# Changing a nanobody's grip on a DUF4911 protein

The target is a small DUF4911 domain-containing protein from Saganbacteria. The site addressed here is a largely helical surface, where a cluster of aromatic side chains is bordered by charged residues and loops.

Target sequence: MKNSIDYYIKVPAKDIHFWCPFFEAFEGMLVLRTPNPPEGEIGILHISVSPDFKEQFEGEVKKHGLEFTNI

The binder is a nanobody (VHH), starting from this sequence: EVQLVESGGGLVQPGGSLRLSCAASGRPISTYSVGWFRQAPGQEREFVALISSSGDRTDYSDSAKGRFTISRDNAKNTVYLQMNSLKPEDTGVYFCAAAGYDDGGRVYWGQGTQVTVSS

Modelled complex:
Amino acid sequence: MKNSIDYYIKVPAKDIHFWCPFFEAFEGMLVLRTPNPPEGEIGILHISVSPDFKEQFEGEVKKHGLEFTNI
Amino acid sequence: EVQLVESGGGLVQPGGSLRLSCAASGRPISTYSVGWFRQAPGQEREFVALISSSGDRTDYSDSAKGRFTISRDNAKNTVYLQMNSLKPEDTGVYFCAAAGYDDGGRVYWGQGTQVTVSS
């Protein structure tokens, strides 16, 4: 069963080169569904997270000062 | 807030080694996750290596695995990239970047240091 939880994280567009590999390193626990080229000063990371990794993922987001957003 | 200065780049022959340093000032580097990135002329900036703020997670690009090692010395407020078995394809400007605690996803980038691998 593939019951993932979708998160959207707003980051400065100039910093996407850092955040994409940062999240991609969690192989098997999440899938980064974006990178789309950013179209302004703000980039959106779309990350699908397995339920078993939910708390660890949210902890990483908070630890790095990232904020969830809606599209 | 934190400032990063890279050093240790230079001209080296294929098969050679270099150690890059990313010296931080303003804040302890221990509070940040730090990555190394590189950019060749006409190419997009690409990921090389990352060390987590705790130091217990390191990650490498496929091209860096087995040749490069990222490390951190918190007492010297510095992150290193040891590069061995260098190839011409490793040529580019190497940047360190730090991201961390309570900065709204802001990443602090250094100015870069040039690495040239050529005979």

Residues are numbered sequentially along each chain, without an antibody numbering scheme. Every structure, and every verdict on whether a change helps or hurts binding, is computed rather than measured.

In the starting model, the binder's CDR3 residues Ala97, Ala99 and Val107 gather around target Phe18, and the latter two also touch Trp19. From CDR2, Leu50, Arg57 and Asp59 meet target Phe22, Phe26 and Ala25. Framework Phe37 and Phe47 cover target Pro21, while Ser33 in CDR1 hydrogen-bonds to target His64. Each round alters the best design so far, called the reference, and is compared with it.

Round 1. A99Y/G104D/V107R, all in CDR3, greatly weakens predicted affinity. In the reference, Ala99 and Val107 lie against target Phe18 and Trp19, while Gly104 only grazes target Gly65. The variant has no reliable bound arrangement. A bulky ring and a positive charge may both suit the aromatic patch poorly, but their effects cannot be separated here.

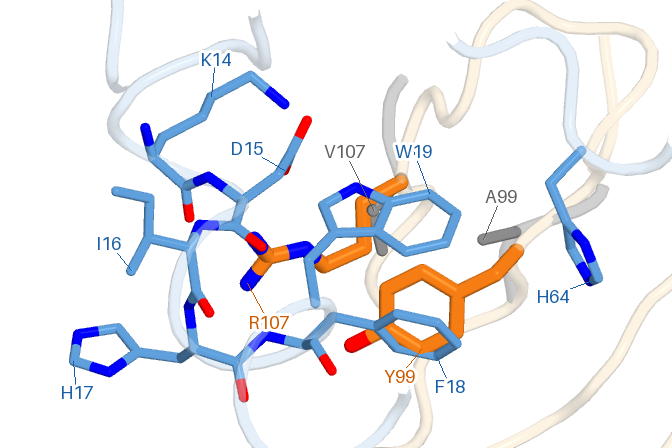
V107R and A99Y overlaid on the earlier pose near target Asp15, Phe18 and Trp19, with old side chains gray, new ones orange and target residues blue. In every panel, a dashed line is a polar contact in that particular model; the discussion ignores those that don't recur across predictions.

Round 2. For the R106K variant, computed affinity holds about steady. Arginine and lysine at this CDR3 position both just brush target Asp15, so the swap preserves the charge and has little contact to disturb. The reference keeps Arg106.

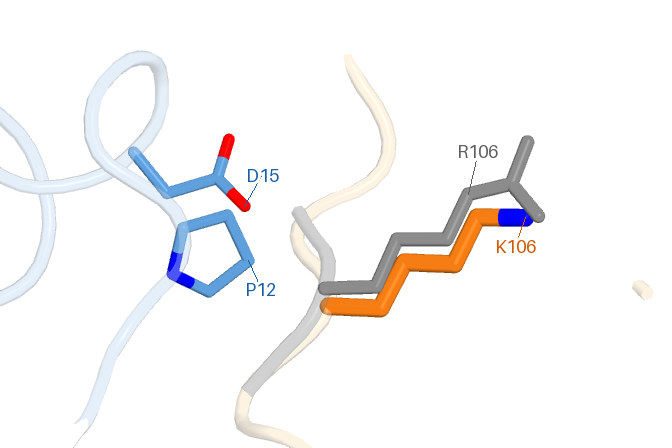
R106K beside target Pro12 and Asp15.

Round 3. The predicted binding call for D59M/A97F is a loss. Binder Asp59 originally rests on target Ala25, and binder Ala97 on target Phe18, but the variant cannot be placed with confidence. Phenylalanine may be too large for a spot occupied by a methyl group, although the methionine could also contribute.

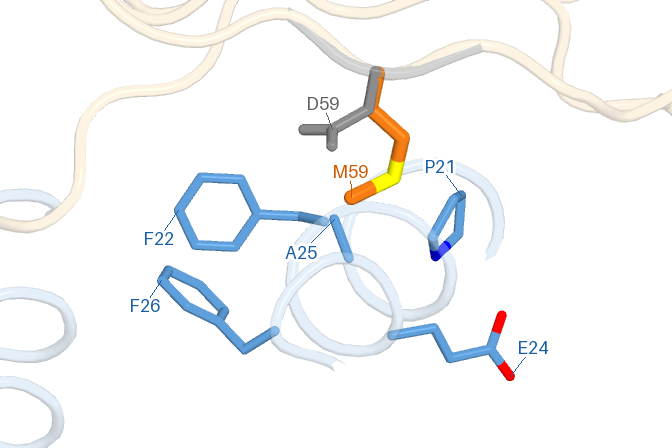
D59M overlaid on the earlier pose, with target Pro21, Glu24 and Ala25.

Round 4. R57T/D59S/G104F leaves predicted affinity roughly as is. In CDR2, Thr57 gives up arginine's hydrogen bond to the target Phe22 backbone and its contact with Phe26, while Ser59 still touches target Ala25. In CDR3, Phe104 gains a backbone hydrogen bond with target Gly65. These effects may offset one another, and none of the changes is kept.

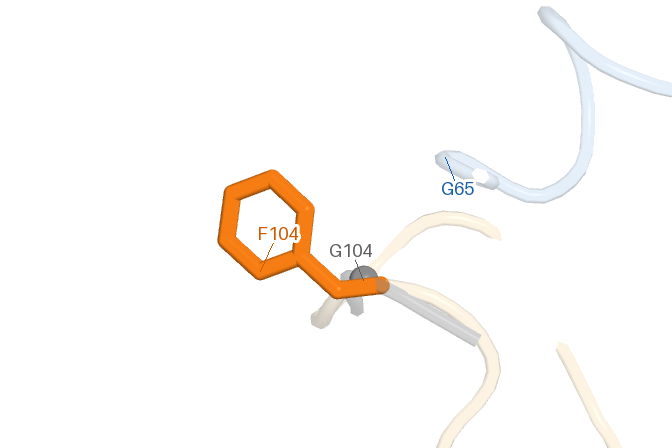
G104F next to target Gly65.

Round 5. For the A99I variant, modelled affinity declines. Alanine's fit against target Phe18 and Trp19 gives way to an uncertain pose. Isoleucine usually makes a good partner for aromatic rings, so the likely problem is room for its branched side chain.

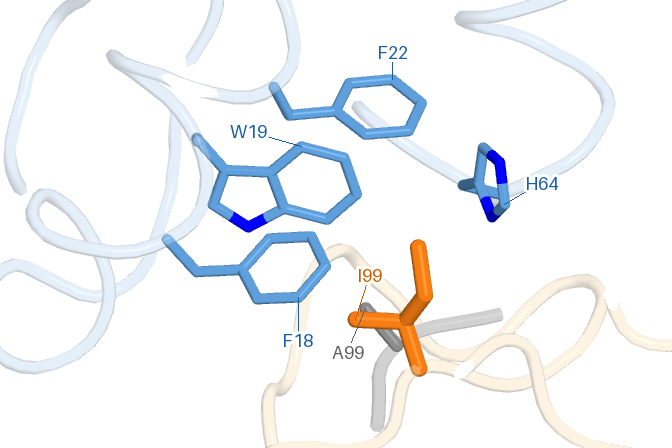
A99I among target Phe18, Trp19, Phe22 and His64.

Round 6. The computed call for A99N is a loss. Again, no dependable pose replaces alanine's contacts with target Phe18 and Trp19. Since a polar and a nonpolar side chain of similar size both fare worse, bulk looks like the common cause.

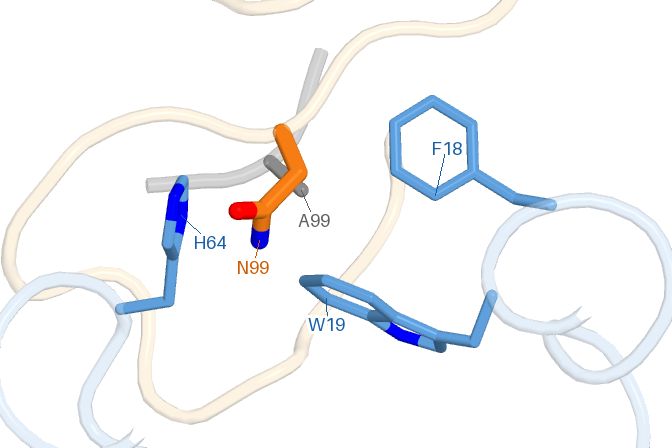
A99N with target Phe18, Trp19 and H64's imidazole ring.

Round 7. A97Y/D103N/G104A sharply weakens expected affinity. Of these CDR3 residues, Ala97 sits against target Phe18, whereas Asp103 and Gly104 hardly reach target His64 and Gly65. The variant's placement is unresolved. Together with round 3, this suggests that a ring crowds position 97, though neither round tests that change alone.

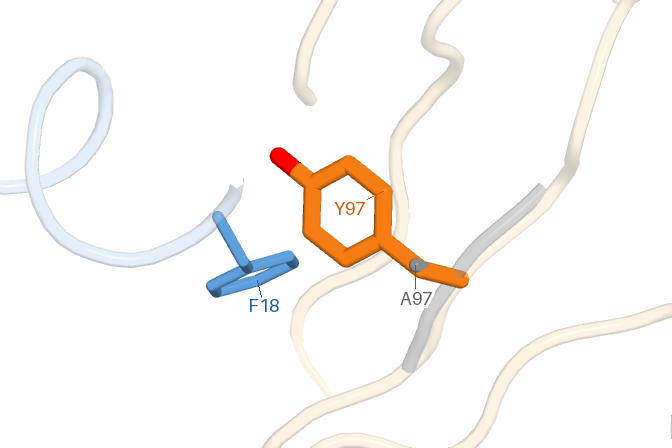
A97Y overlaid on the earlier pose beside target Phe18.

Round 8. For the R57H/A99S/V107I variant, predicted affinity improves. His57 in CDR2 loses the hydrogen bond to target Phe22 but lies against both Ala25 and Phe26. Binder Ser99, still small, keeps its contacts with target Phe18 and Trp19 and bonds through its backbone to His64. Binder Ile107 covers target Asp15, Phe18 and Trp19 as valine does, with one more carbon to offer.

The hydrogen bonds from binder residues 107 and 109 to target Asp15 disappear. Meanwhile, binder Asp102 gains a backbone bond with target Lys63, and binder Asp59 comes up against the similarly charged target Glu24. Fuller packing may outweigh the costs, but no single change can take the credit. All three enter the new reference.

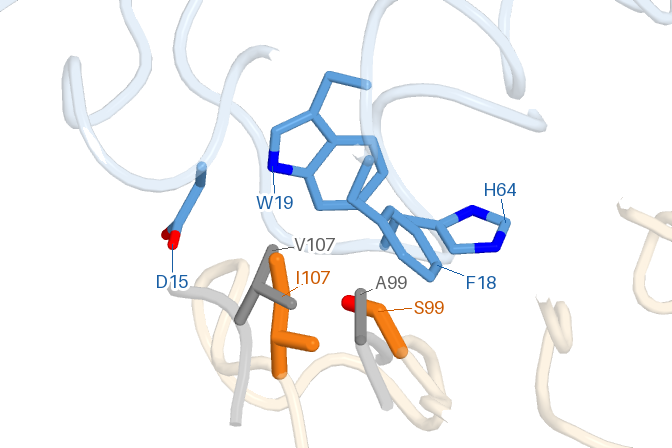
V107I and A99S with target Asp15, Phe18, Trp19 and His64.

Round 9. The modelled call for D59Y/G105D is a large loss. In the reference, Asp59 touches target Glu24 and Ala25, and Gly105 in CDR3 shares a backbone hydrogen bond with target His64. The variant yields no trustworthy pose, so its contacts cannot show which change is responsible.

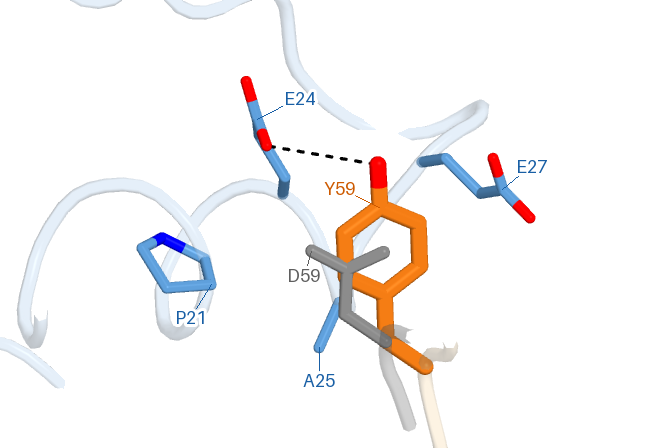
D59Y near target Pro21, Glu24, Ala25 and Glu27.

Round 10. G105D alone weakens predicted affinity. Binder Asp105 reaches target Pro12, but glycine's backbone bond with target His64 goes, as does the one between binder Asp102 and target Lys63. Glycine allows backbone shapes that other residues resist, and this version of CDR3 may depend on that freedom.

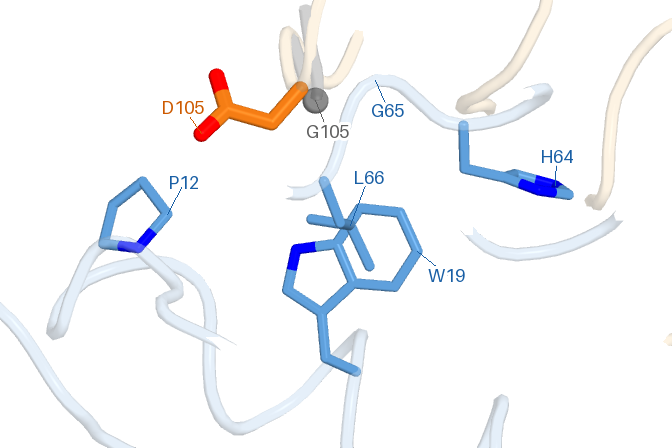
G105D with target Pro12, Trp19, His64 and Gly65.

Round 11. For the I107T variant, computed affinity declines steeply. Isoleucine spans target Asp15, Phe18 and Trp19, while the threonine variant has no convincing pose. Threonine is also branched, but it is shorter and carries a hydroxyl, which suggests that these rings need a nonpolar cover.

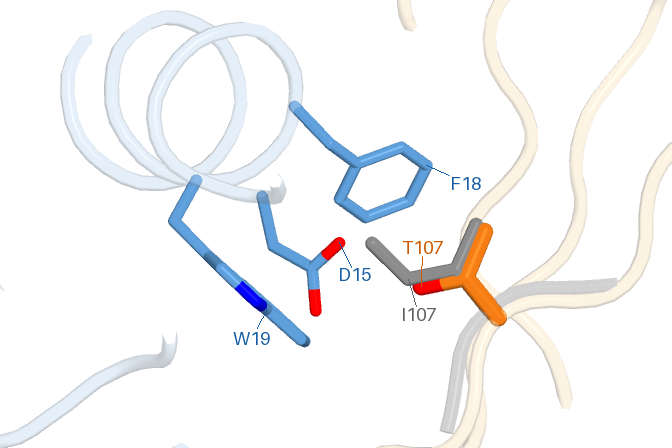
I107T overlaid on the earlier pose, with target Asp15, Phe18 and Trp19.

Round 12. The predicted call for D102Q/G104Y/G105N is a loss. CDR3 gives up the backbone bonds from positions 102 and 105 to target Lys63 and His64. Binder Tyr104 now leans on target Gly65 and binder Tyr101 on target Lys63, while Asn105 makes only glancing contacts. The added packing apparently does not make up the difference.

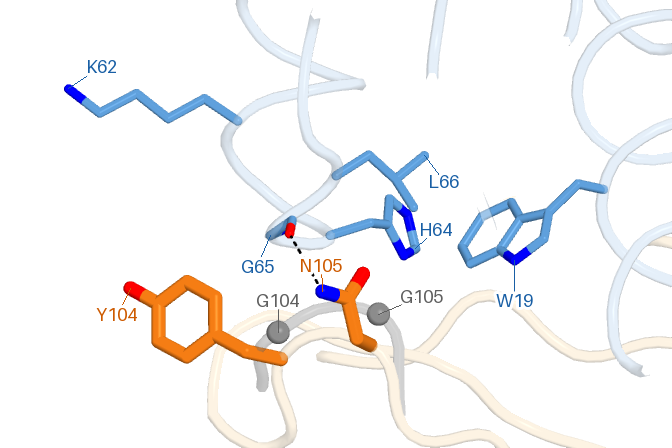
G105N and G104Y near target Trp19, His64, Gly65 and Leu66.

Round 13. D59Y/Y101P improves modelled affinity. Binder Tyr59 removes the negative charge beside target Glu24 and lays a ring across Pro21, Glu24 and Ala25. In CDR3, Pro101 settles against target Lys63, which tyrosine only skims, although binder Asp102 loses its backbone bond there. CDR2 also gains contacts, with Ser52 meeting target Phe26 and Ser54 hydrogen-bonding to target Glu60 and Lys63. Less repulsion and a stiffer loop are both plausible contributors, and the pair is carried forward.

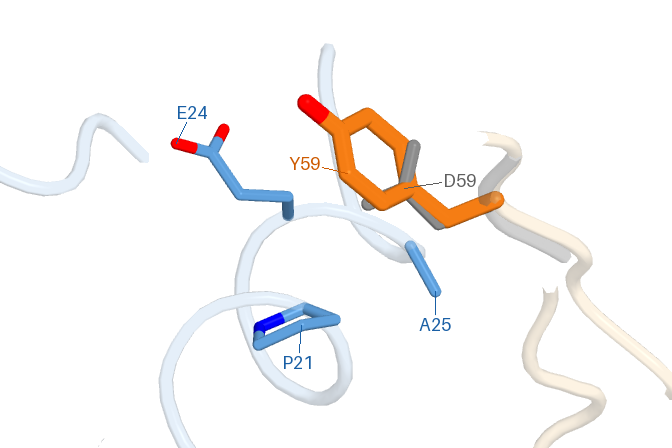
D59Y with target Pro21, Glu24 and Ala25.

Round 14. For the G100K/G105Q variant, expected affinity falls sharply. Like the glycine it replaces, Lys100 in CDR3 scarcely touches the target. Binder Gln105 keeps the backbone bond with target His64 and adds contacts with Gly65 and Leu66, and binder Asp102 regains its bond. However, binder Ser33, Leu50 and Ser52 lose interactions with target His64, Phe18 and Phe26, respectively. The local gains may come at the cost of how the other loops sit.

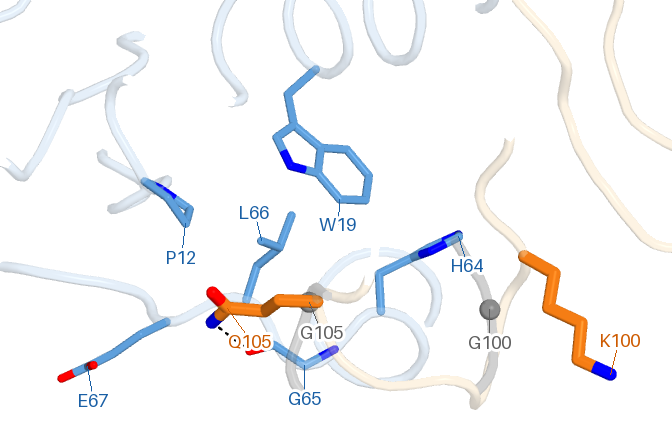
G105Q and G100K near target Trp19, His64, Gly65 and Leu66.

Round 15. The computed call for G105D on the current reference is a gain. As in round 10, Asp105 trades the backbone bond with target His64 for contact with target Pro12, so its own contacts do not explain the reversal. One possibility is that the change costs less now that binder Asp102 has no bond to target Lys63 to lose. This design also differs from the round 9 variant only by Y101P, which points to the proline as what makes the combination workable. Asp105 joins the reference.

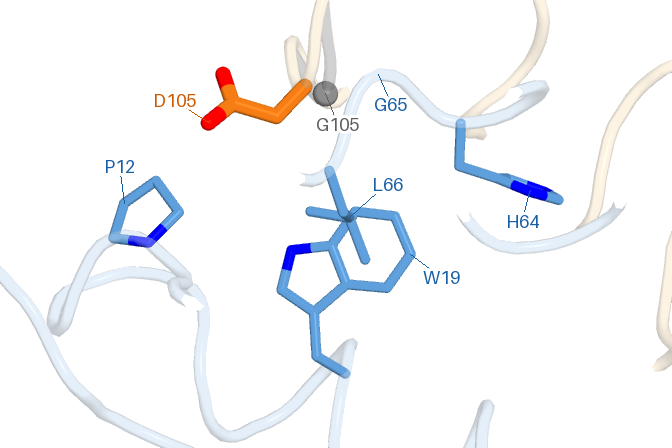
G105D beside target Pro12, Trp19, His64 and Leu66.

Round 16. I107T, tried on this updated reference, greatly weakens predicted affinity. Once more, replacing the isoleucine that covers target Asp15, Phe18 and Trp19 leaves no reliable pose. The apparent need for a nonpolar side chain survives the changes elsewhere in CDR3.

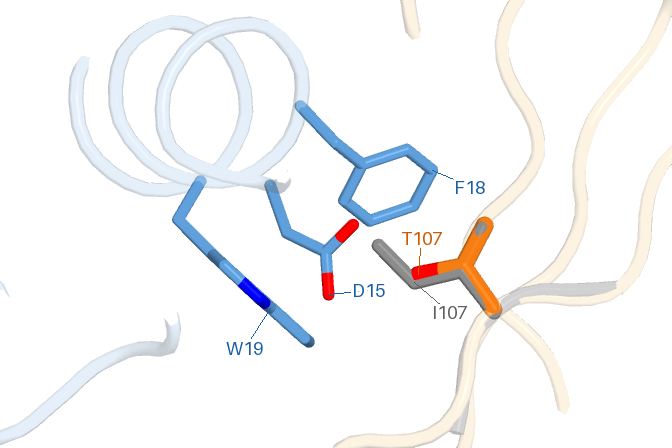
I107T placed on the earlier pose beside target Asp15, Phe18 and Trp19.

Round 17. For the Y59W variant, modelled affinity drops heavily. Binder Trp59 retains tyrosine's contacts with target Pro21, Glu24 and Ala25, reaches Glu27 and hydrogen-bonds to Glu24. Binder Ser52, however, leaves target Phe26. The larger ring may displace CDR2, but the contacts do not readily explain so large a loss.

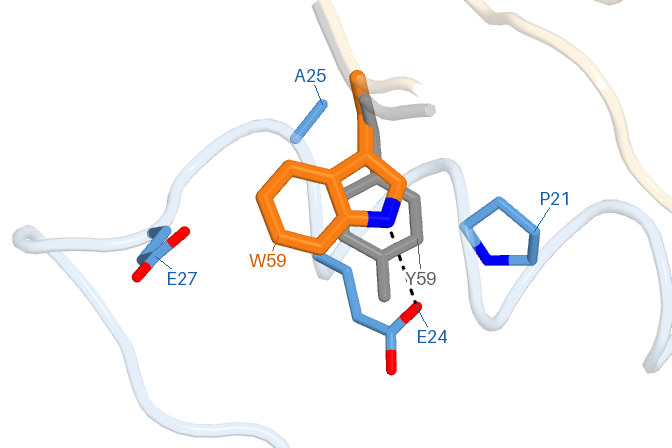
Y59W with target Pro21, Glu24, Ala25 and Glu27.

The best design overall comes from round 15. It carries R57H/D59Y/A99S/Y101P/G105D/V107I, has a confidently modelled interface and is predicted to bind far better than the start.

Final sequence: EVQLVESGGGLVQPGGSLRLSCAASGRPISTYSVGWFRQAPGQEREFVALISSSGDHTYYSDSAKGRFTISRDNAKNTVYLQMNSLKPEDTGVYFCAASGPDDGDRIYWGQGTQVTVSS

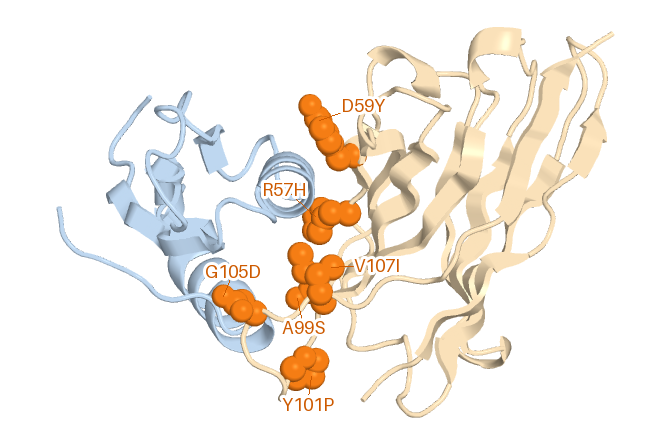
The whole final complex, with the target pale blue, the binder pale orange and side chains that differ from the start shown as orange spheres.

What does this target want from a binder? Around target Phe18 and Trp19, the predictions favor small side chains at binder positions 97 and 99 and a nonpolar one, such as isoleucine, at 107. Along the target stretch from Pro21 to Phe26, they favor a design with His57 and Tyr59, supported by Phe47, Leu50 and Ser52. Framework Phe37 and Trp109 cover target His17, while binder Ser33, Ser53 and Ser54 supply hydrogen bonds to target His64, Lys63 and Glu60. Binder Pro101 rests on target Lys63, and Asp105 is favored only in the design that already has Pro101 and Tyr59.

The predictions argue against bulk at binder position 99 and probably 97, threonine at 107, tryptophan at 59, and extra CDR3 contacts that come at the expense of those made by CDR1 and CDR2.